Editing a minibinder against a bacterial SLT domain protein

The target is a transglycosylase SLT domain-containing protein from Pseudomonadota, and the sequence used may be a single domain of it. Its binding site spans helices and loops that mix hydrophobic and charged side chains.

Target sequence: MMDISGLIAACAPFVAGSTMMSIIHVESGGNPYAIGVNTKHRANSVSSHYSAVMEANRLIGNGANIDMGLMQINVKTMKNLGLTVEQVFDPCTNIYAGATVLTRNYYNASRKYVSEQEALLAAISAYNTGNYRNGFKNGYVGKVVNRSMKYR

Starting sequence of the 65-residue binder: SEEEKKRLIKELKRKYEVFYKQIVKEFKEDEGANEEDVKEYKKELDEVYKLLVLRIRKGLGPLKI

The binder's first helix lies against target Tyr113, Glu118 and Arg133. Its second runs from target Phe136 and Lys137 to Met149, and its tail reaches target Ala16 and Leu120. All structures and outcomes here are computed predictions, and none has been measured. Each design edits the best binder so far, called the reference, and is compared with it.

The first design carries p.Glu31Asp and ranks better than the start. Both acids form a salt bridge from the first helix to target Arg133, so the contacts do not explain the gain. Asp31 becomes part of the reference.

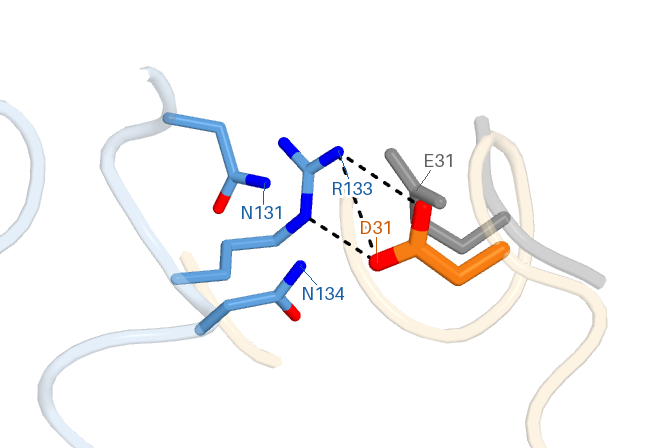
The edit p.Glu31Asp, with the old side chain gray, the new one orange, and target Asn131, Arg133 and Asn134 blue. In every panel, a dashed line is a polar contact in that particular model; the text counts only contacts that most of the models share.

Combining p.Ile23Met with p.Leu54Lys is expected to help. In the reference, binder Ile23 touches target Arg133, whereas methionine also reaches Tyr113 and Phe136. Its flexible, sulfur-containing chain may fit well among these aromatic rings. In the second helix, Lys54 keeps leucine's contact with target Met149. Neither edit can be credited alone, and both are carried forward.

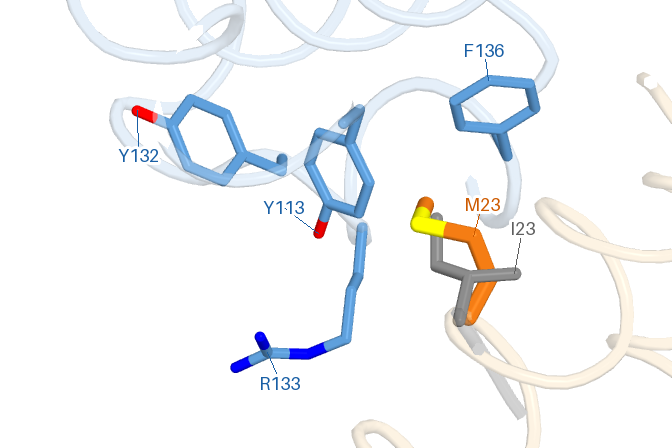
The edit p.Ile23Met among target Tyr113, Tyr132, Arg133 and Phe136.

With p.Phe19Arg and p.Glu26Asp, predicted binding is much weaker. Arg19 in the first helix still meets target Glu118 but loses the ring's contacts with Tyr113 and Phe136. The shorter Asp26 gives up salt bridges to target Lys112 and Arg133 and a hydrogen bond to Tyr113. Lost aromatic packing and lost reach may both contribute, and the reference stands.

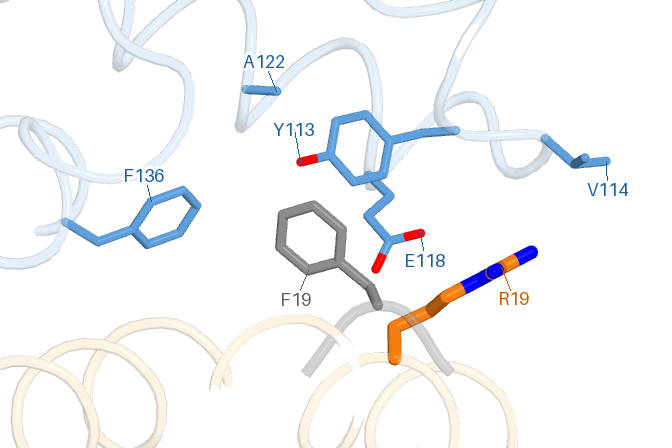
The edit p.Phe19Arg near target Tyr113, Glu118 and Phe136.

The pair p.Asp30Ile and p.Tyr41Phe is favored by the calculation. Ile30 trades a salt bridge with target Arg133 for packing against it, and binder Glu26 and Phe27 also settle against that arginine. Phe41 in the second helix keeps tyrosine's contacts with target Arg133, Phe136 and Lys137. Arginine and lysine have hydrocarbon stems, which may suit these less polar neighbors. Both edits join the reference.

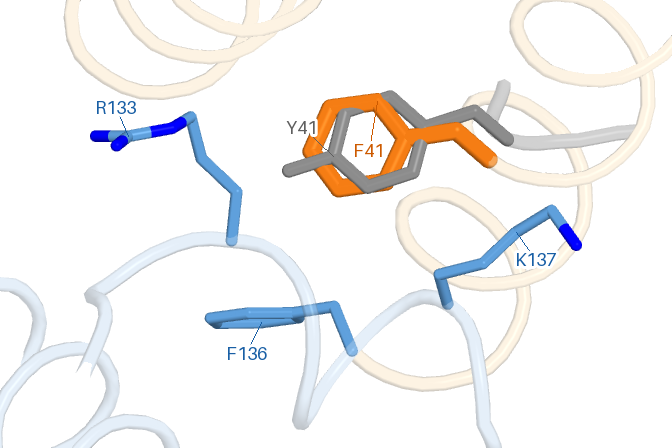
The edit p.Tyr41Phe beside target Arg133, Phe136 and Lys137.

A design with p.Phe41Glu and p.Leu51Met ranks far worse and is dropped. The binder adopts a different pose, with Glu41 forming a salt bridge to target Arg104. Position 51 leaves the target helix bearing Val145 and Met149 for Tyr106 and Tyr107. A charge may be a poor substitute for the ring beside target Phe136, though the methionine could share the blame.

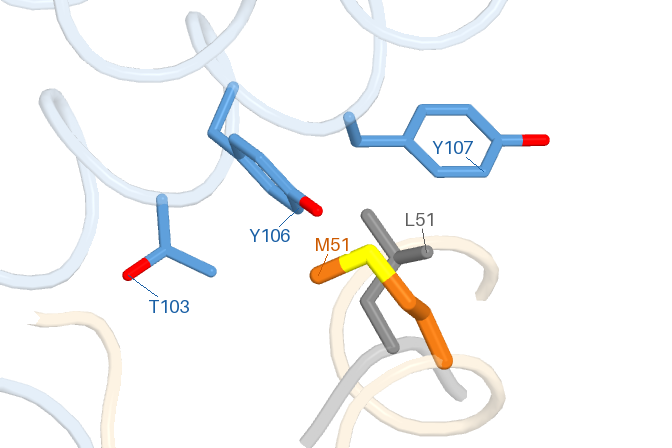
The edit p.Leu51Met near target Thr103, Tyr106 and Tyr107, with the earlier binder overlaid on this design's pose.

Together, p.Ile30Asp and p.Leu52Gly are expected to hurt. Asp30 only grazes target Arg133, and Gly52 loses leucine's contacts with target Gln117 and Val145. Glycine also tends to destabilize helices, so the cost may involve the second helix's shape as well as its packing. Neither edit is kept.

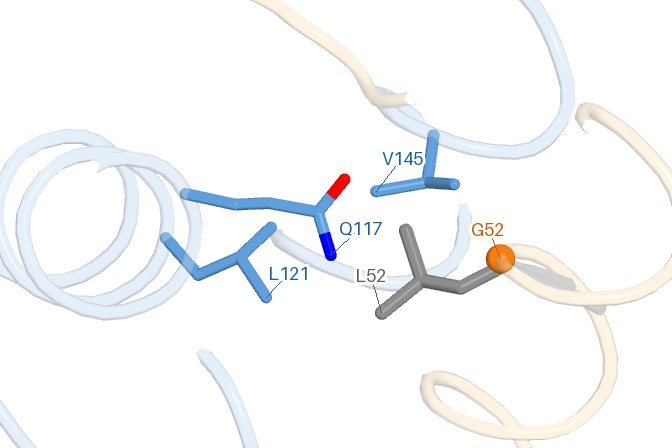
The edit p.Leu52Gly facing target Gln117, Leu121 and Val145.

Introducing p.Glu44Gln and p.Ile65Val leaves predicted binding about the same. Gln44 rests against target Phe136 and Lys137 as glutamate does, suggesting that the charge is dispensable. At the tail's end, Val65 loses target Leu102 but retains Tyr106, Leu120 and the backbone hydrogen bond with Ala16. The reference is unchanged.

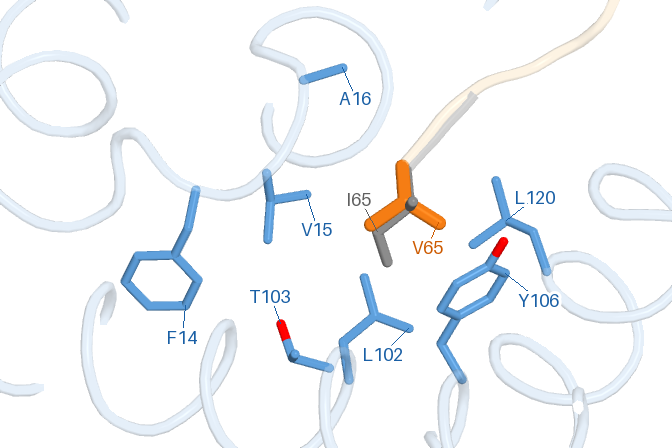
The edit p.Ile65Val among target Ala16, Leu102, Tyr106 and Leu120.

The design bearing p.Asp31Glu and p.Glu40Lys ranks about level with the reference and is not adopted. Either acid at 31 pairs with target Arg133, while Lys40 loses a salt bridge to target Lys137 but still touches it. The earlier advantage of aspartate is not evident here, so it may depend on its surroundings or be masked by the other edit.

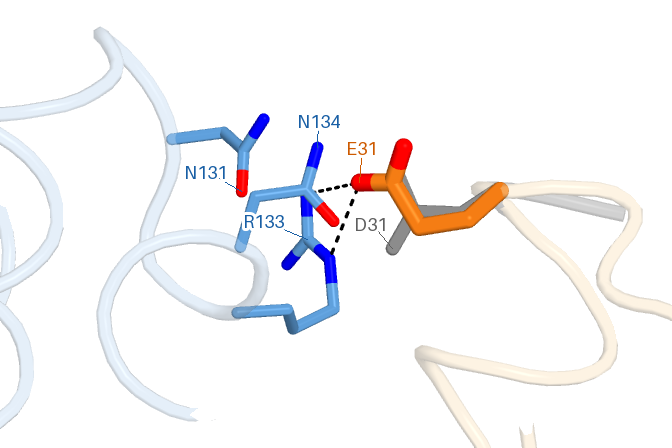
The edit p.Asp31Glu beside target Asn131, Arg133 and Asn134.

The combination of p.Tyr16Glu and p.Phe27Ile is disfavored by the calculation. Tyr16 lies against target Glu118, whereas glutamate hardly reaches it, perhaps because like charges repel. Ile27 keeps target Arg133 but loses Lys137, and binder positions 26, 31 and 41 lose their packing against Arg133. The reference retains both first-helix rings.

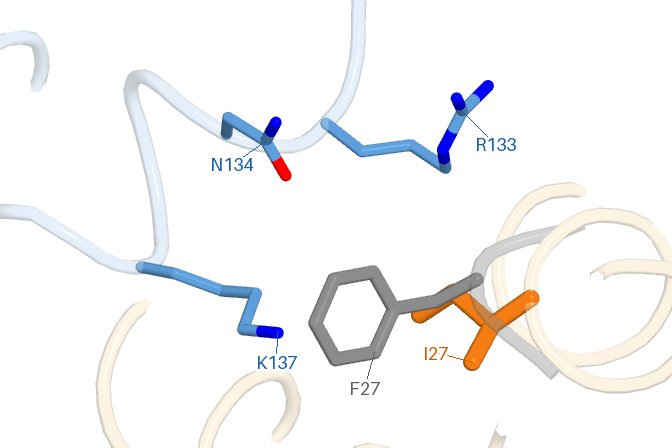
The edit p.Phe27Ile near target Arg133, Asn134 and Lys137.

With p.Glu26Tyr and p.Arg55Leu, the design ranks far worse and is set aside. The binder cannot be placed reliably, so its new contacts are unknown. Tyrosine cannot reproduce the salt bridges from Glu26 to target Lys112 and Arg133, nor can a leucine side chain supply the hydrogen bonds from Arg55 to target Ser148. Either loss could matter.

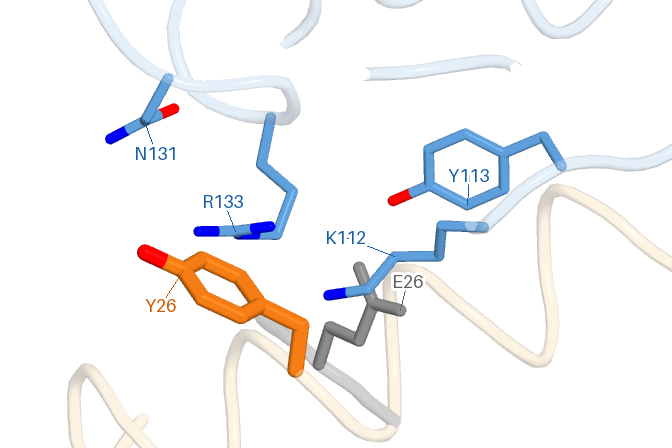
The edit p.Glu26Tyr overlaid on the reference pose, near target Lys112, Tyr113 and Arg133.

The single edit p.Lys64Tyr makes little difference to predicted binding and is not kept. This tail position hydrogen-bonds to target Thr19 through its backbone, which both residues can do. Its neighbor Leu63 shifts from target Leu120 to Val145.

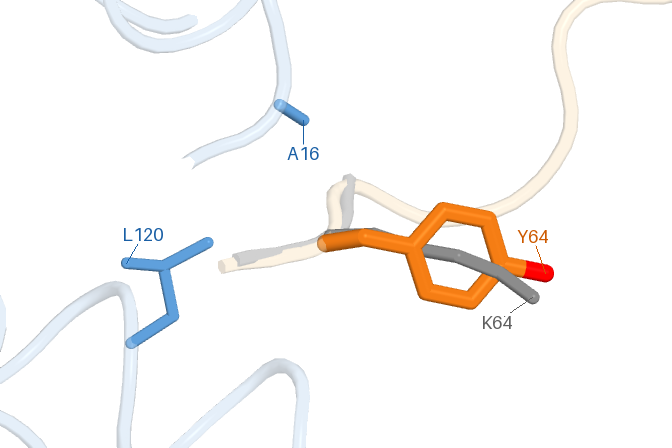
The edit p.Lys64Tyr with target Ala16 and Leu120.

On its own, p.Gln22Glu is expected to be roughly neutral. Glutamine leans on target Tyr113, while glutamate only brushes Tyr113 and Lys112. The added acid forms no steady salt bridge despite the nearby lysine, and the reference keeps Gln22.

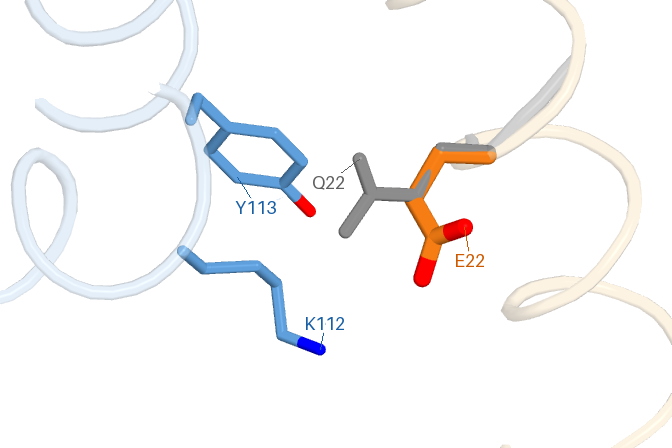
The edit p.Gln22Glu beside target Lys112 and Tyr113.

Pairing p.Lys15Arg with p.Phe41Tyr makes predicted binding much weaker. The pose changes: position 15 moves from target Ser115 to Ala10 and Cys11, and position 41 leaves the Phe136 patch for target Asn80, Leu81 and Arg104. Tyr41 occupies the original patch in the early designs, so a simple clash of its hydroxyl is an inadequate explanation. Both edits are discarded.

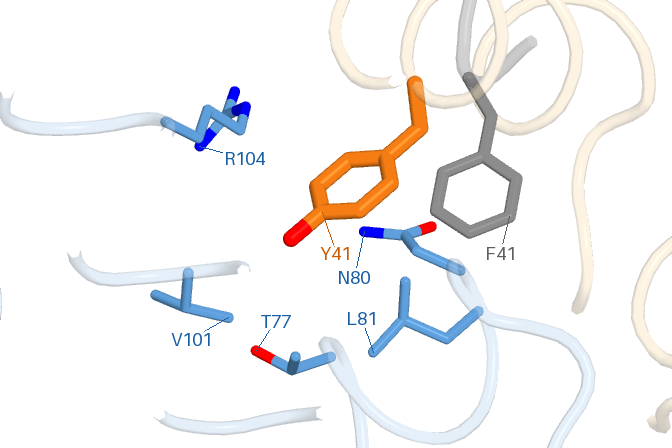
The edit p.Phe41Tyr near target Asn80, Leu81 and Arg104, with the earlier binder overlaid on this design's pose.

When p.Phe41Tyr accompanies p.Lys54Leu, the design is strongly disfavored. Position 41 loses target Arg133, Phe136 and Lys137, position 54 loses target Met149, and neither finds a lasting partner. Both edits restore starting residues, so their effect probably depends on the rest of the sequence. Suspicion falls on the tyrosine shared with the previous design, but it is not tested alone. The reference stands.

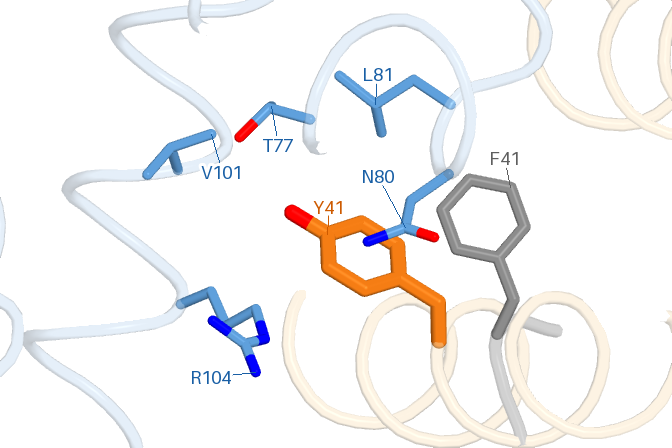
The edit p.Phe41Tyr with target Thr77, Asn80, Leu81, Val101 and Arg104, the earlier binder superimposed on this design's pose.

The edits p.Glu40Lys and p.Phe41Asp are expected to hurt greatly. In an altered pose, Lys40 has no stable partner in place of target Lys137, and Asp41 leaves the Phe136 patch for target Asn80. Because Lys40 is tolerated in another pairing, replacing the ring with a small acid is the likelier cause. Neither edit is retained.

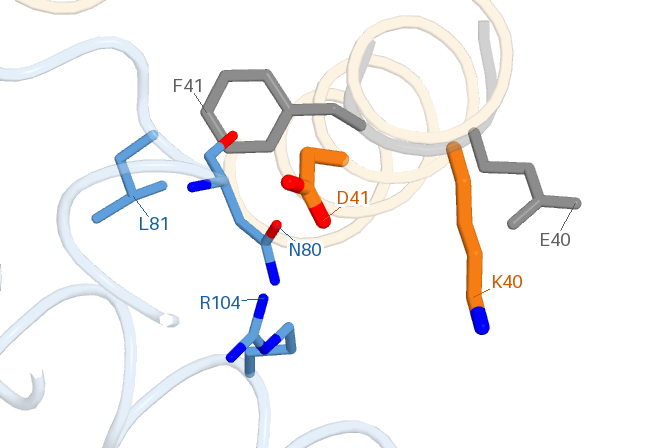
The edits p.Phe41Asp and p.Glu40Lys with target Asn80, Leu81 and Arg104, the earlier binder overlaid on this design's pose.

A design carrying only p.Glu44Leu ranks far worse and is not adopted. Glu44 lies against target Phe136 and Lys137, but the leucine variant yields no trustworthy placement to compare. Since glutamine is tolerated, this position may need a long side chain with a polar tip, whether charged or not.

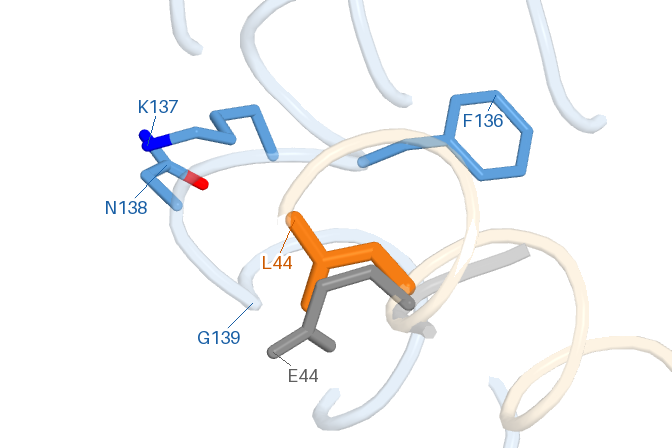
The edit p.Glu44Leu overlaid on the reference pose, beside target Phe136, Lys137, Asn138 and Gly139.

The best design overall combines p.Ile23Met, p.Asp30Ile, p.Glu31Asp, p.Tyr41Phe and p.Leu54Lys. It ranks far better than the start, and its interface is predicted with confidence.

Final sequence: SEEEKKRLIKELKRKYEVFYKQMVKEFKEIDGANEEDVKEFKKELDEVYKLLVKRIRKGLGPLKI

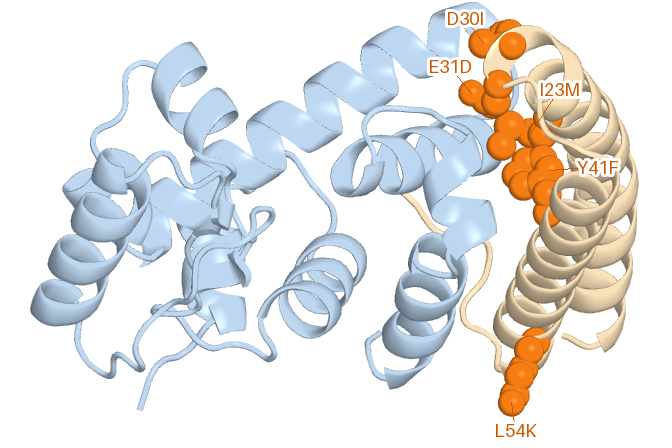
The final complex, with the target pale blue, the binder pale orange, and side chains that differ from the start as orange spheres.

The predictions favor a binder that covers target Tyr113, Phe136 and the stems of Arg133 and Lys137 with aromatic or other hydrophobic side chains, here Phe19, Met23, Phe27, Ile30 and Phe41. Around them, binder acids Glu26 and Asp31 pair with target Arg133, Glu26 also reaches Lys112, and binder position 44 suits glutamate or glutamine. Farther along, binder Leu51 and Leu52 cover target Val145, and binder Arg55 hydrogen-bonds to target Ser148. Binder positions 22, 40, 64 and 65 appear more forgiving.

The calculation disfavors leucine at 44. It also disfavors designs that replace Phe41 with an acid or, in the final background, tyrosine; remove the rings at 16, 19 or 27; shorten or neutralize Glu26; or put glycine at 52 or leucine at 55. These latter warnings come from paired edits, so they apply most firmly to the combinations tried.